# Recognition of a bacterial specificity-domain protein by a minibinder

A site that mixes hydrocarbon, aromatic and charged groups poses a double problem: a binder must displace water from the nonpolar surface while giving partners to the polar groups it covers. The target here, a bacterial type I restriction modification DNA specificity domain-containing protein, offered such a site, with aromatic and aliphatic helix residues bordered by loops rich in polar groups.

Target sequence: MWKNCFISDLGDVVGGATPPTSNPNNYDGDISWITPKDLSNYNERYITRGERNITEQGYKNCSAQILPKGSVLFSSRAPIGYVAIAANEMCTNQGFKSIIPNENTDTLFLYYLLIYNRPRIESMGSGTTFKEVSGLV

Starting minibinder, 68 residues: MEEFKKEEKRKKKIINPNGKERYLQKAIFDGKPIVPLLKKDGKKEILLGAIPEKFFDKIKDNFTIIED

Predicted starting complex, target first:
Amino acid sequence: MWKNCFISDLGDVVGGATPPTSNPNNYDGDISWITPKDLSNYNERYITRGERNITEQGYKNCSAQILPKGSVLFSSRAPIGYVAIAANEMCTNQGFKSIIPNENTDTLFLYYLLIYNRPRIESMGSGTTFKEVSGLV
Amino acid sequence: MEEFKKEEKRKKKIINPNGKERYLQKAIFDGKPIVPLLKKDGKKEILLGAIPEKFFDKIKDNFTIIED
Repeated sequence: MWKNCFISDLGDVVGGATPPTSNPNNYDGDISWITPKDLSNYNERYITRGERNITEQGYKNCSAQILPKGSVLFSSRAPIGYVAIAANEMCTNQGFKSIIPNENTDTLFLYYLLIYNRPRIESMGSGTTFKEVSGLV
Repeated sequence: MEEFKKEEKRKKKIINPNGKERYLQKAIFDGKPIVPLLKKDGKKEILLGAIPEKFFDKIKDNFTIIED
């Protein structure tokens, strides 16, 4: 069961946000910002930026948080289950539940751990809980 | 089913990309080879997760395997 606090032992779970789309000054900037669409035809483990990305103004105008390099992005809706590793600092829209690994968590192992558990996460119907209890794989 | 059949009682020490010690154990789950990854915390062993051996094979070069 994902509510066994094992996820909290792996790192911080961080959601994303979308700057107001009515203001074009929020977009096409230098801050990497990932949406699930950026991953729909993406065949690599690491990602550097999205198609649109955001400006400093866009970042300040929403609740998005910058993920450090080595964070693992996991799409939590529309669709569930895209996974990628942040190759640099970036943020995401609200379609992600990303994990900032703690010092005891190995980014590449976490990447494949999420892929392996993707069907189980999907069957639980949400990205609010991750990972099965250790010891009884 | 008896999903976890022992393949190896001994855990191998490996070093992750950040220089931290981890312990690799091989097992069988649902008839397929799987790799539990562990760390030590004092005298306790903590399971960090488990993935199919085929997935660990894709990243094993990022770890340093300590030979016996």

Every binding outcome below was computed from a predicted structure, and nothing was measured. All substitutions were in the binder, and each trial was built on and compared with the best design so far.

## 1. p.Phe55Met

The substitution p.Phe55Met was predicted to impair binding and was not kept. From the binder's helix, Phe55 had rested against target Tyr112, Ile115 and Tyr116. Methionine reached the tyrosines but lost Ile115, suggesting that a thin, flexible chain covered this surface less well than a ring. Nearby polar contacts also shifted, with bonds to target Asp106 lost and contact with Glu103 gained.

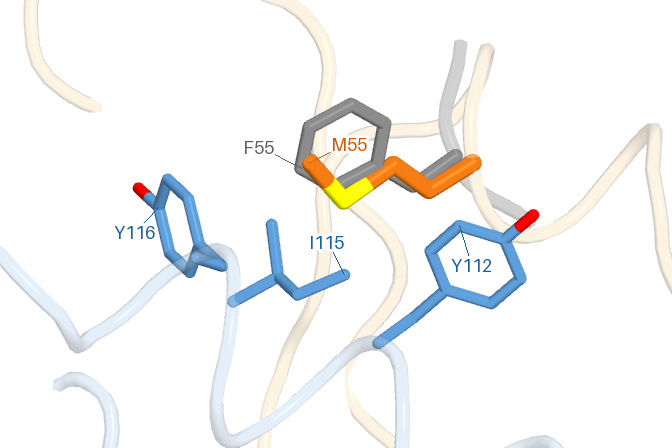
The p.Phe55Met site, with the old side chain gray, the new one orange, and target Tyr112, Ile115 and Tyr116 blue. Only one of the repeated predictions is pictured each time, with dashes for its possible hydrogen bonds; a bond that most other predictions lack is treated as absent in the text.

## 2. p.Pro52Ser and p.Asn62Lys

Together, p.Pro52Ser and p.Asn62Lys were predicted to impair binding severely and were discarded. Binder Pro52 had lain against target Tyr116, and Asn62 against target Leu108. The variant could not be placed reliably. Losing proline's rigid, nonpolar ring or bringing a charge near leucine could each have contributed.

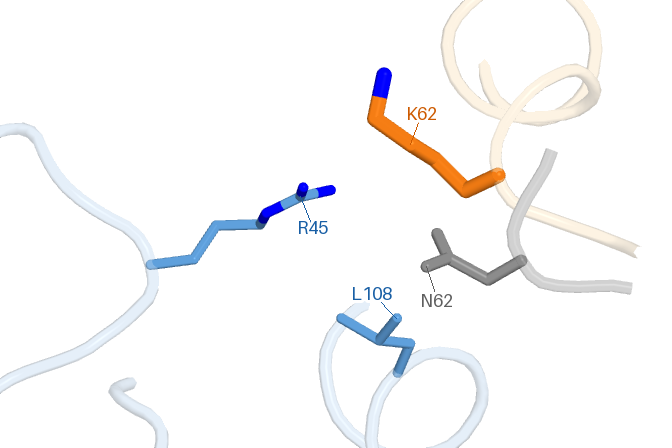
The p.Asn62Lys substitution, overlaid on the earlier pose, with target Arg45 and Leu108.

## 3. p.Leu37His and p.Leu47Met

Combining p.Leu37His with p.Leu47Met was predicted to impair binding greatly, so both strand leucines stayed. Leu37 had met target Phe109, whereas Leu47 had no consistent partner. No dependable arrangement emerged. Polar histidine may have suited the phenyl ring poorly, although its effect was not isolated.

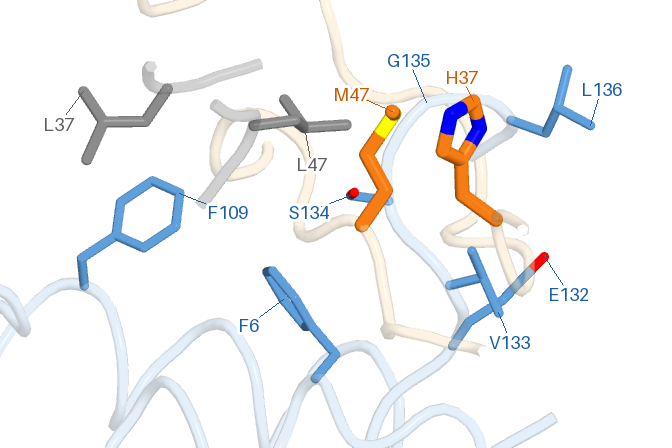
Both p.Leu37His and p.Leu47Met, superimposed on the earlier pose, with target residues including Phe109 and Leu136.

## 4. p.Gly49Ala and p.Lys58Pro

The pair p.Gly49Ala and p.Lys58Pro, predicted to impair binding sharply, was rejected. Binder Gly49 had grazed target Phe109 and Leu113, while Lys58 had leaned on target Tyr112. The new binding mode was uncertain. Proline may have disrupted the binder's helix, or the added methyl group may have crowded the interface.

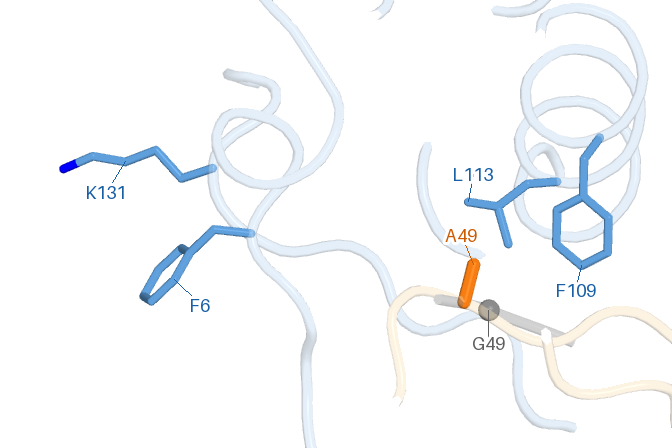
The p.Gly49Ala site with target Phe6, Phe109, Leu113 and Lys131.

## 5. p.Phe4Tyr and p.Phe55Glu

Introducing p.Phe4Tyr and p.Phe55Glu was predicted to impair binding severely, and neither was retained. Phe4, in a binder loop, had contacted target Leu136, and Phe55 had covered target Tyr112, Ile115 and Tyr116. The complex was no longer well defined. Burying a carboxylate against that patch would be costly, though tyrosine's added hydroxyl could also have mattered.

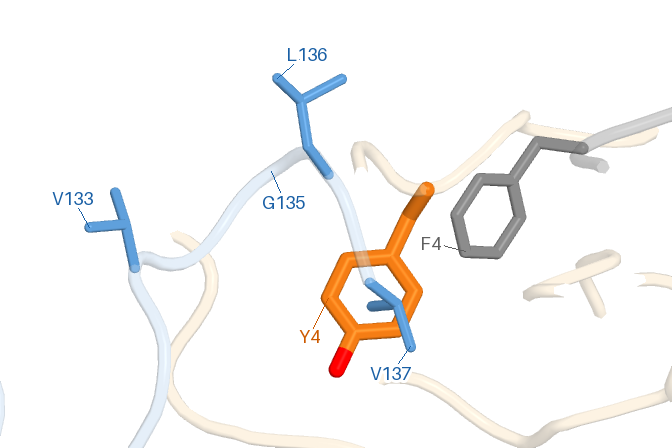
The p.Phe4Tyr substitution, mapped onto the earlier pose, with target Val133, Gly135, Leu136 and Val137.

## 6. p.Lys44Glu

The substitution p.Lys44Glu was predicted to improve binding, giving a new best design so far. Lys44, on a binder strand, had lacked a regular partner, but glutamate lay against target Lys3 and formed a salt bridge. Reversing the charge probably turned repulsion into attraction. Binder Gln25 and Glu45 also gained contacts with target Trp2. Polar bonding moved from target Asp106 toward Glu103, as in trial 1, so that shift alone did not explain the gain.

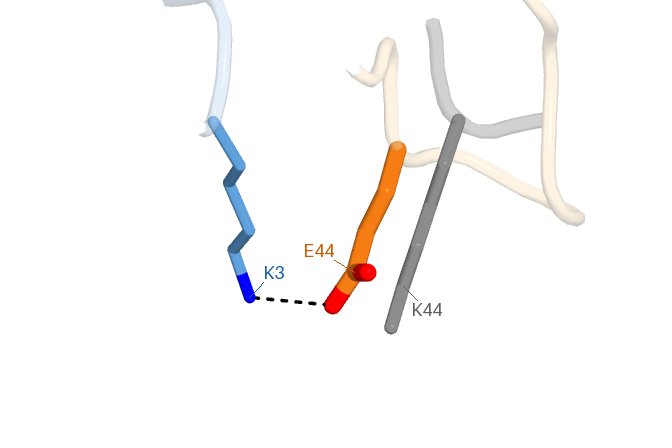
The p.Lys44Glu site with target Lys3.

## 7. p.Phe29Asp and p.Ile51Val

Added to the Glu44 design, p.Phe29Asp and p.Ile51Val were predicted to impair binding greatly and were dropped. Binder Phe29 had touched target Val137, while Ile51 had nestled among target Phe109, Tyr112 and Leu113. Both substitutions removed nonpolar surface from strands, and aspartate added charge, so either might explain why no convincing complex resulted.

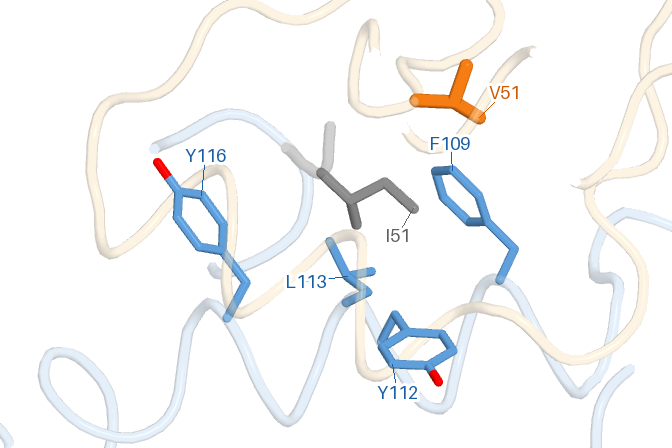
The p.Ile51Val substitution, overlaid on the earlier pose, with target Phe109, Tyr112, Leu113 and Tyr116.

## 8. p.Glu2Asp and p.Phe55Leu

A variant carrying p.Glu2Asp and p.Phe55Leu was predicted to impair binding severely and was set aside. Its placement was uncertain. Binder Glu2 had only brushed target Gly135 and Leu136, making position 55 the likelier, though unproven, cause. Like methionine, leucine offered hydrophobicity without a flat ring to lay against the target's tyrosines.

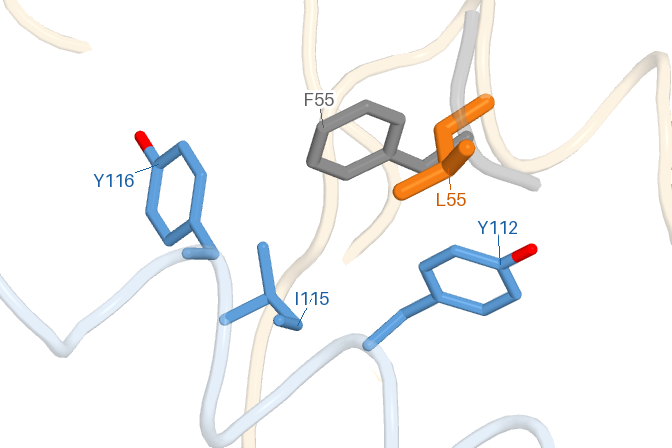
The p.Phe55Leu site with target Tyr112, Ile115 and Tyr116.

## 9. p.Pro52Tyr and p.Ile59Tyr

Jointly, p.Pro52Tyr and p.Ile59Tyr were predicted to impair binding sharply and went no further. Binder Pro52 had adjoined target Tyr116, and helical Ile59 had fitted against target Leu108, Phe109 and Tyr112. No trustworthy pose remained, perhaps because bulky phenol rings overfilled spaces suited to smaller side chains.

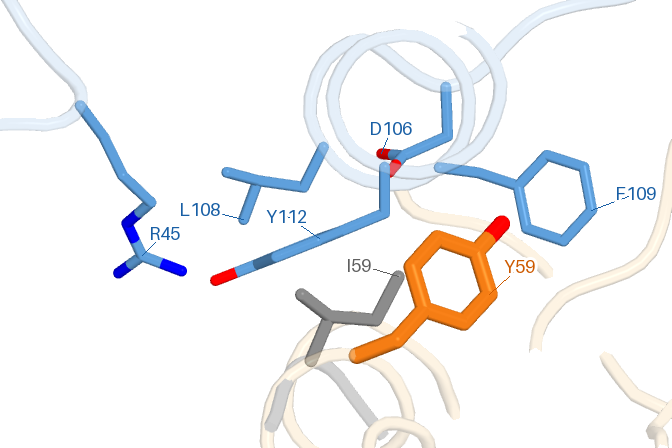
The p.Ile59Tyr substitution, superimposed on the earlier pose, with target residues including Leu108, Phe109 and Tyr112.

## 10. p.Leu37Tyr and p.Leu47Thr

Pairing p.Leu37Tyr with p.Leu47Thr was predicted to impair binding greatly, and the leucines were retained. Binder Leu37 had faced target Phe109. In the best design so far, Leu47 contacted target Trp2, Ser134 and Gly135 and shared a backbone hydrogen bond with Lys3. The variant's position was unresolved. Tyrosine may have been too large, or threonine too short and polar.

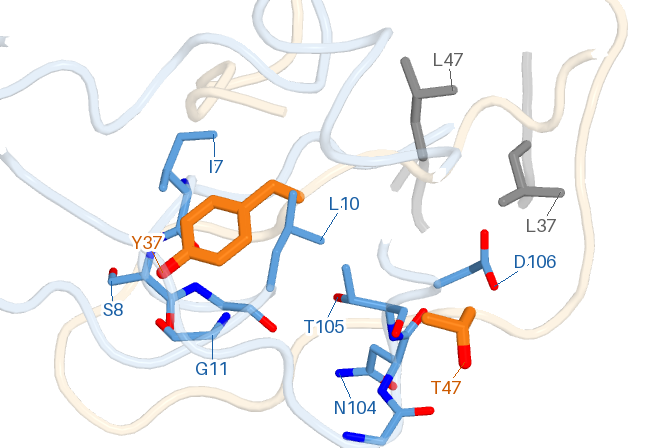
Both p.Leu37Tyr and p.Leu47Thr, mapped onto the earlier pose, with target residues including Leu10, Asn104 and Asp106.

## 11. p.Ile34Val and p.Glu44Ile

The substitutions p.Ile34Val and p.Glu44Ile were predicted to impair binding severely and were rejected. Binder Ile34 had contacted target Tyr116, and isoleucine at position 44 could not preserve the salt bridge to target Lys3. These contacts did not fully explain the lack of a reliable pose, since the starting design had also lacked that bridge.

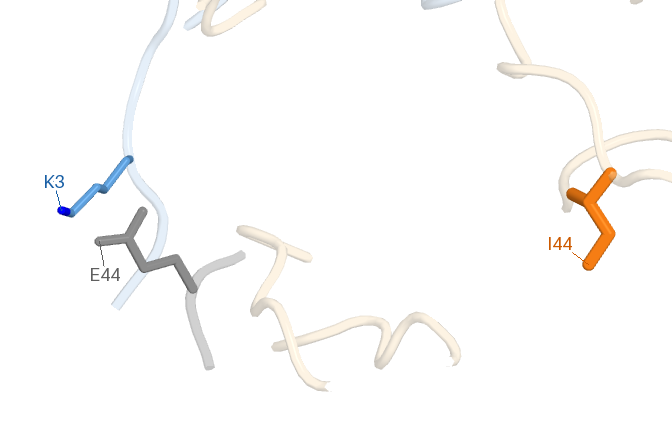
The p.Glu44Ile substitution, overlaid on the earlier pose, with target Lys3.

## 12. p.Ile46Met and p.Pro52Met

Together, p.Ile46Met and p.Pro52Met were predicted to impair binding sharply, so neither advanced. Binder Ile46 had skimmed target Lys3 and Cys5, and Pro52 had met target Tyr116. Exchanging a branched residue and a rigid one for flexible chains may have loosened their shared strand, but the model was too uncertain to tell.

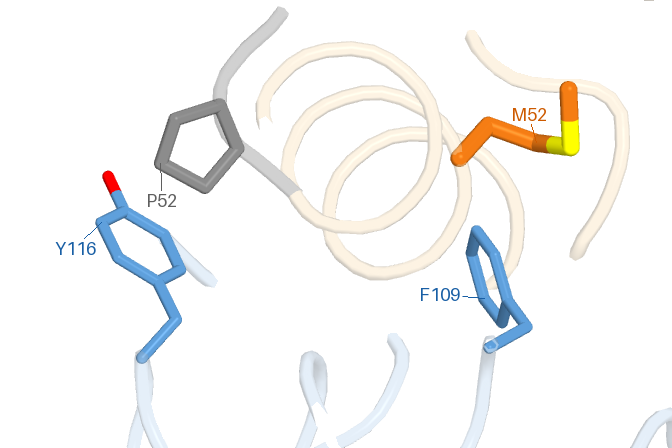
The p.Pro52Met substitution, superimposed on the earlier pose, with target Phe109 and Tyr116.

## 13. p.Glu45Asp and p.Leu48Met

The combination of p.Glu45Asp and p.Leu48Met was predicted to impair binding and was not adopted. The shorter Asp45 kept its backbone bond to target Lys3 and still touched Trp2, but lost glutamate's hydrogen bond to that tryptophan. Met48 replaced leucine's packing against target Leu10 with diffuse, glancing contacts, and binder Glu44 no longer lay against target Lys3. Both reach and shape may have mattered along this strand.

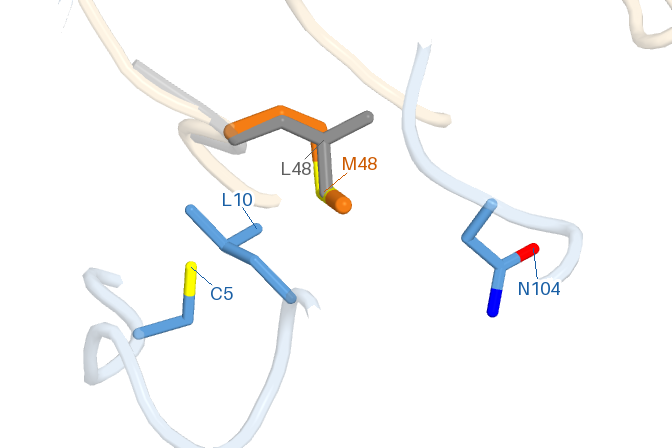
The p.Leu48Met site with target Cys5, Leu10 and Asn104.

## 14. p.Leu38Ala and p.Gly49Tyr

Introducing p.Leu38Ala and p.Gly49Tyr was predicted to impair binding greatly, and both were discarded. Binder Leu38 had pressed against target Trp2, while Gly49 had lightly touched target Phe109, Leu113 and Ser134. No clear binding mode survived. Alanine may have uncovered the tryptophan, or tyrosine may have found no room where glycine had been.

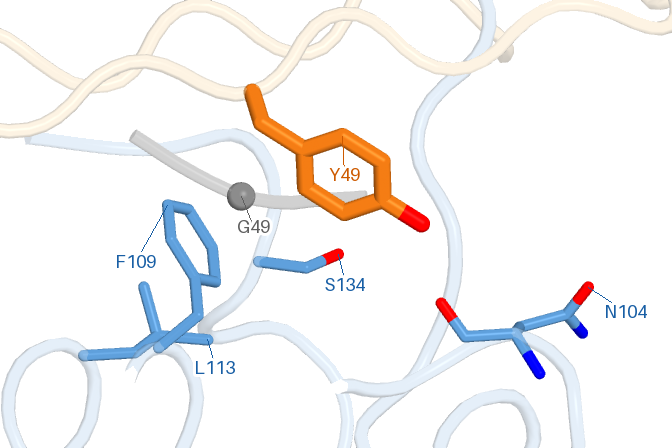
The p.Gly49Tyr substitution, mapped onto the earlier pose, with target Asn104, Phe109, Leu113 and Ser134.

## 15. p.Phe29Ile

On its own, p.Phe29Ile was predicted to impair binding, so phenylalanine stayed. Its ring had reached target Val137, whereas isoleucine only grazed Leu136. Binder Ile34 also lost contact with target Tyr116. Hydrophobicity alone appeared insufficient at position 29 without the ring's reach.

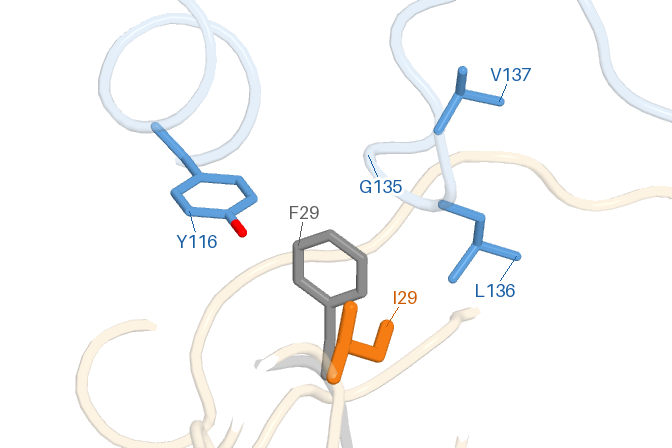
The p.Phe29Ile site with target Tyr116, Gly135, Leu136 and Val137.

## 16. p.Lys20His and p.Ile59Gly

The pair p.Lys20His and p.Ile59Gly was predicted to impair binding severely and was dropped. Binder Lys20 had formed a salt bridge with target Glu103, and Ile59 had covered target Leu108, Phe109 and Tyr112. The variant could not be positioned with confidence. Mostly neutral histidine probably weakened the ion pair, while glycine may have left a cavity and destabilized the helix.

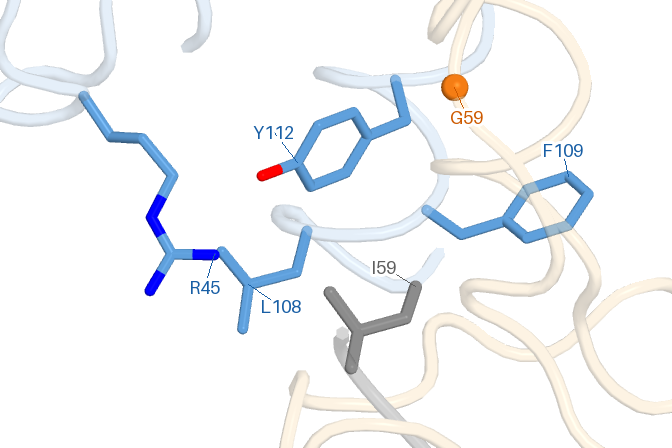
The p.Ile59Gly substitution, overlaid on the earlier pose, with target Arg45, Leu108, Phe109 and Tyr112.

## 17. p.Ile34Val and p.Lys58Glu

Combining p.Ile34Val with p.Lys58Glu was predicted to improve binding, and both joined the best design so far. Where Lys58 had simply rested on target Tyr112, Glu58 hydrogen-bonded to it and formed a salt bridge with target Arg45. Val34 gave up the contact with target Tyr116, while binder Ala50 gained a backbone bond to target Leu136 and contact with Val137. Binder Glu44 lost its packing against target Lys3. The new charge pairing was the likeliest benefit, though it was not tested alone. Valine's acceptance here also pointed toward p.Glu44Ile as the main problem in trial 11.

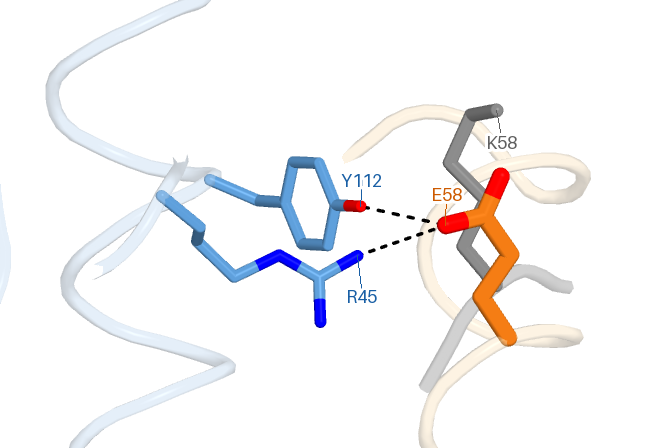
The p.Lys58Glu site with target Arg45 and Tyr112.

## 18. p.Lys26Phe and p.Asn62His

Together, p.Lys26Phe and p.Asn62His were predicted to improve binding and were kept. Helical Asn62 had by then only brushed target Leu108. The larger His62 lay against both Leu108 and Asp106 of the target and hydrogen-bonded to the aspartate, suggesting that a polar ring suited this mixed surface. Binder loop position 26 had no consistent target contact before or after, although an indirect effect remained possible. Elsewhere, binder Phe29 shifted from target Val137 to Leu136, binder Ala50 lost its backbone bond, and binder Glu44 settled back against target Lys3.

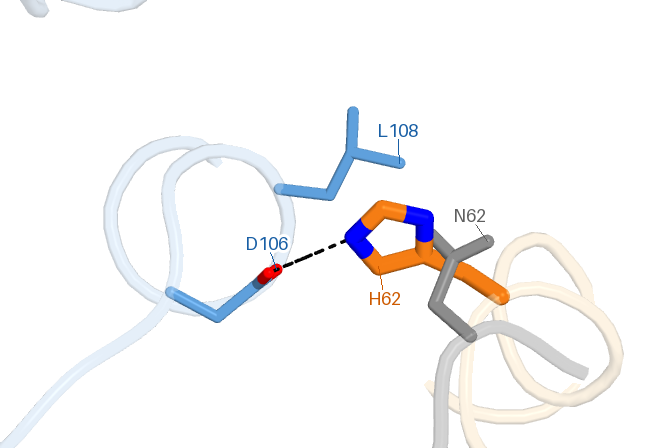
The p.Asn62His site with target Asp106 and Leu108.

## What the predictions favored

The best design overall carried p.Lys26Phe, p.Ile34Val, p.Lys44Glu, p.Lys58Glu and p.Asn62His. Together they were predicted to improve binding greatly over the start, with a confidently modelled interface.

Final sequence: MEEFKKEEKRKKKIINPNGKERYLQFAIFDGKPVVPLLKKDGKEEILLGAIPEKFFDEIKDHFTIIED

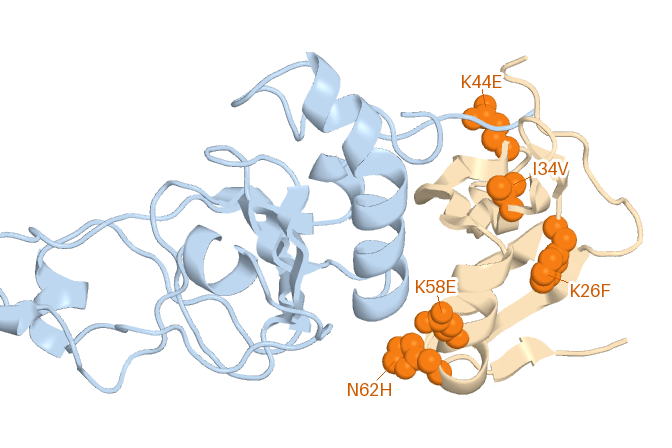
The final complex, with the target pale blue, the binder pale orange, and side chains that differ from the start as orange spheres.

The predictions favored a closely fitted nonpolar center over the target's helical surface from Leu108 to Tyr116. The binder supplied an aromatic ring at position 55, aliphatic chains at 37, 51 and 59, proline at 52 and glycine at 49. Alongside, its Phe29 reached target Leu136, its Leu38 and Leu47 covered target Trp2, and its Leu48 met target Leu10. Of these preferences, only the phenylalanines at 29 and 55 were tested by single substitutions.

At the rim, the models favored complementary polar groups: glutamate at 44 for target Lys3, glutamate at 58 for target Arg45 and Tyr112, and histidine at 62 for target Asp106. Binder Glu45 and Lys20 remained paired with target Trp2 and Glu103, respectively.

The predictions disfavored variants that shrank, enlarged or added polarity to the central side chains, put proline or glycine in the helix, or removed an established salt bridge, although most such changes came in pairs whose effects could not be separated.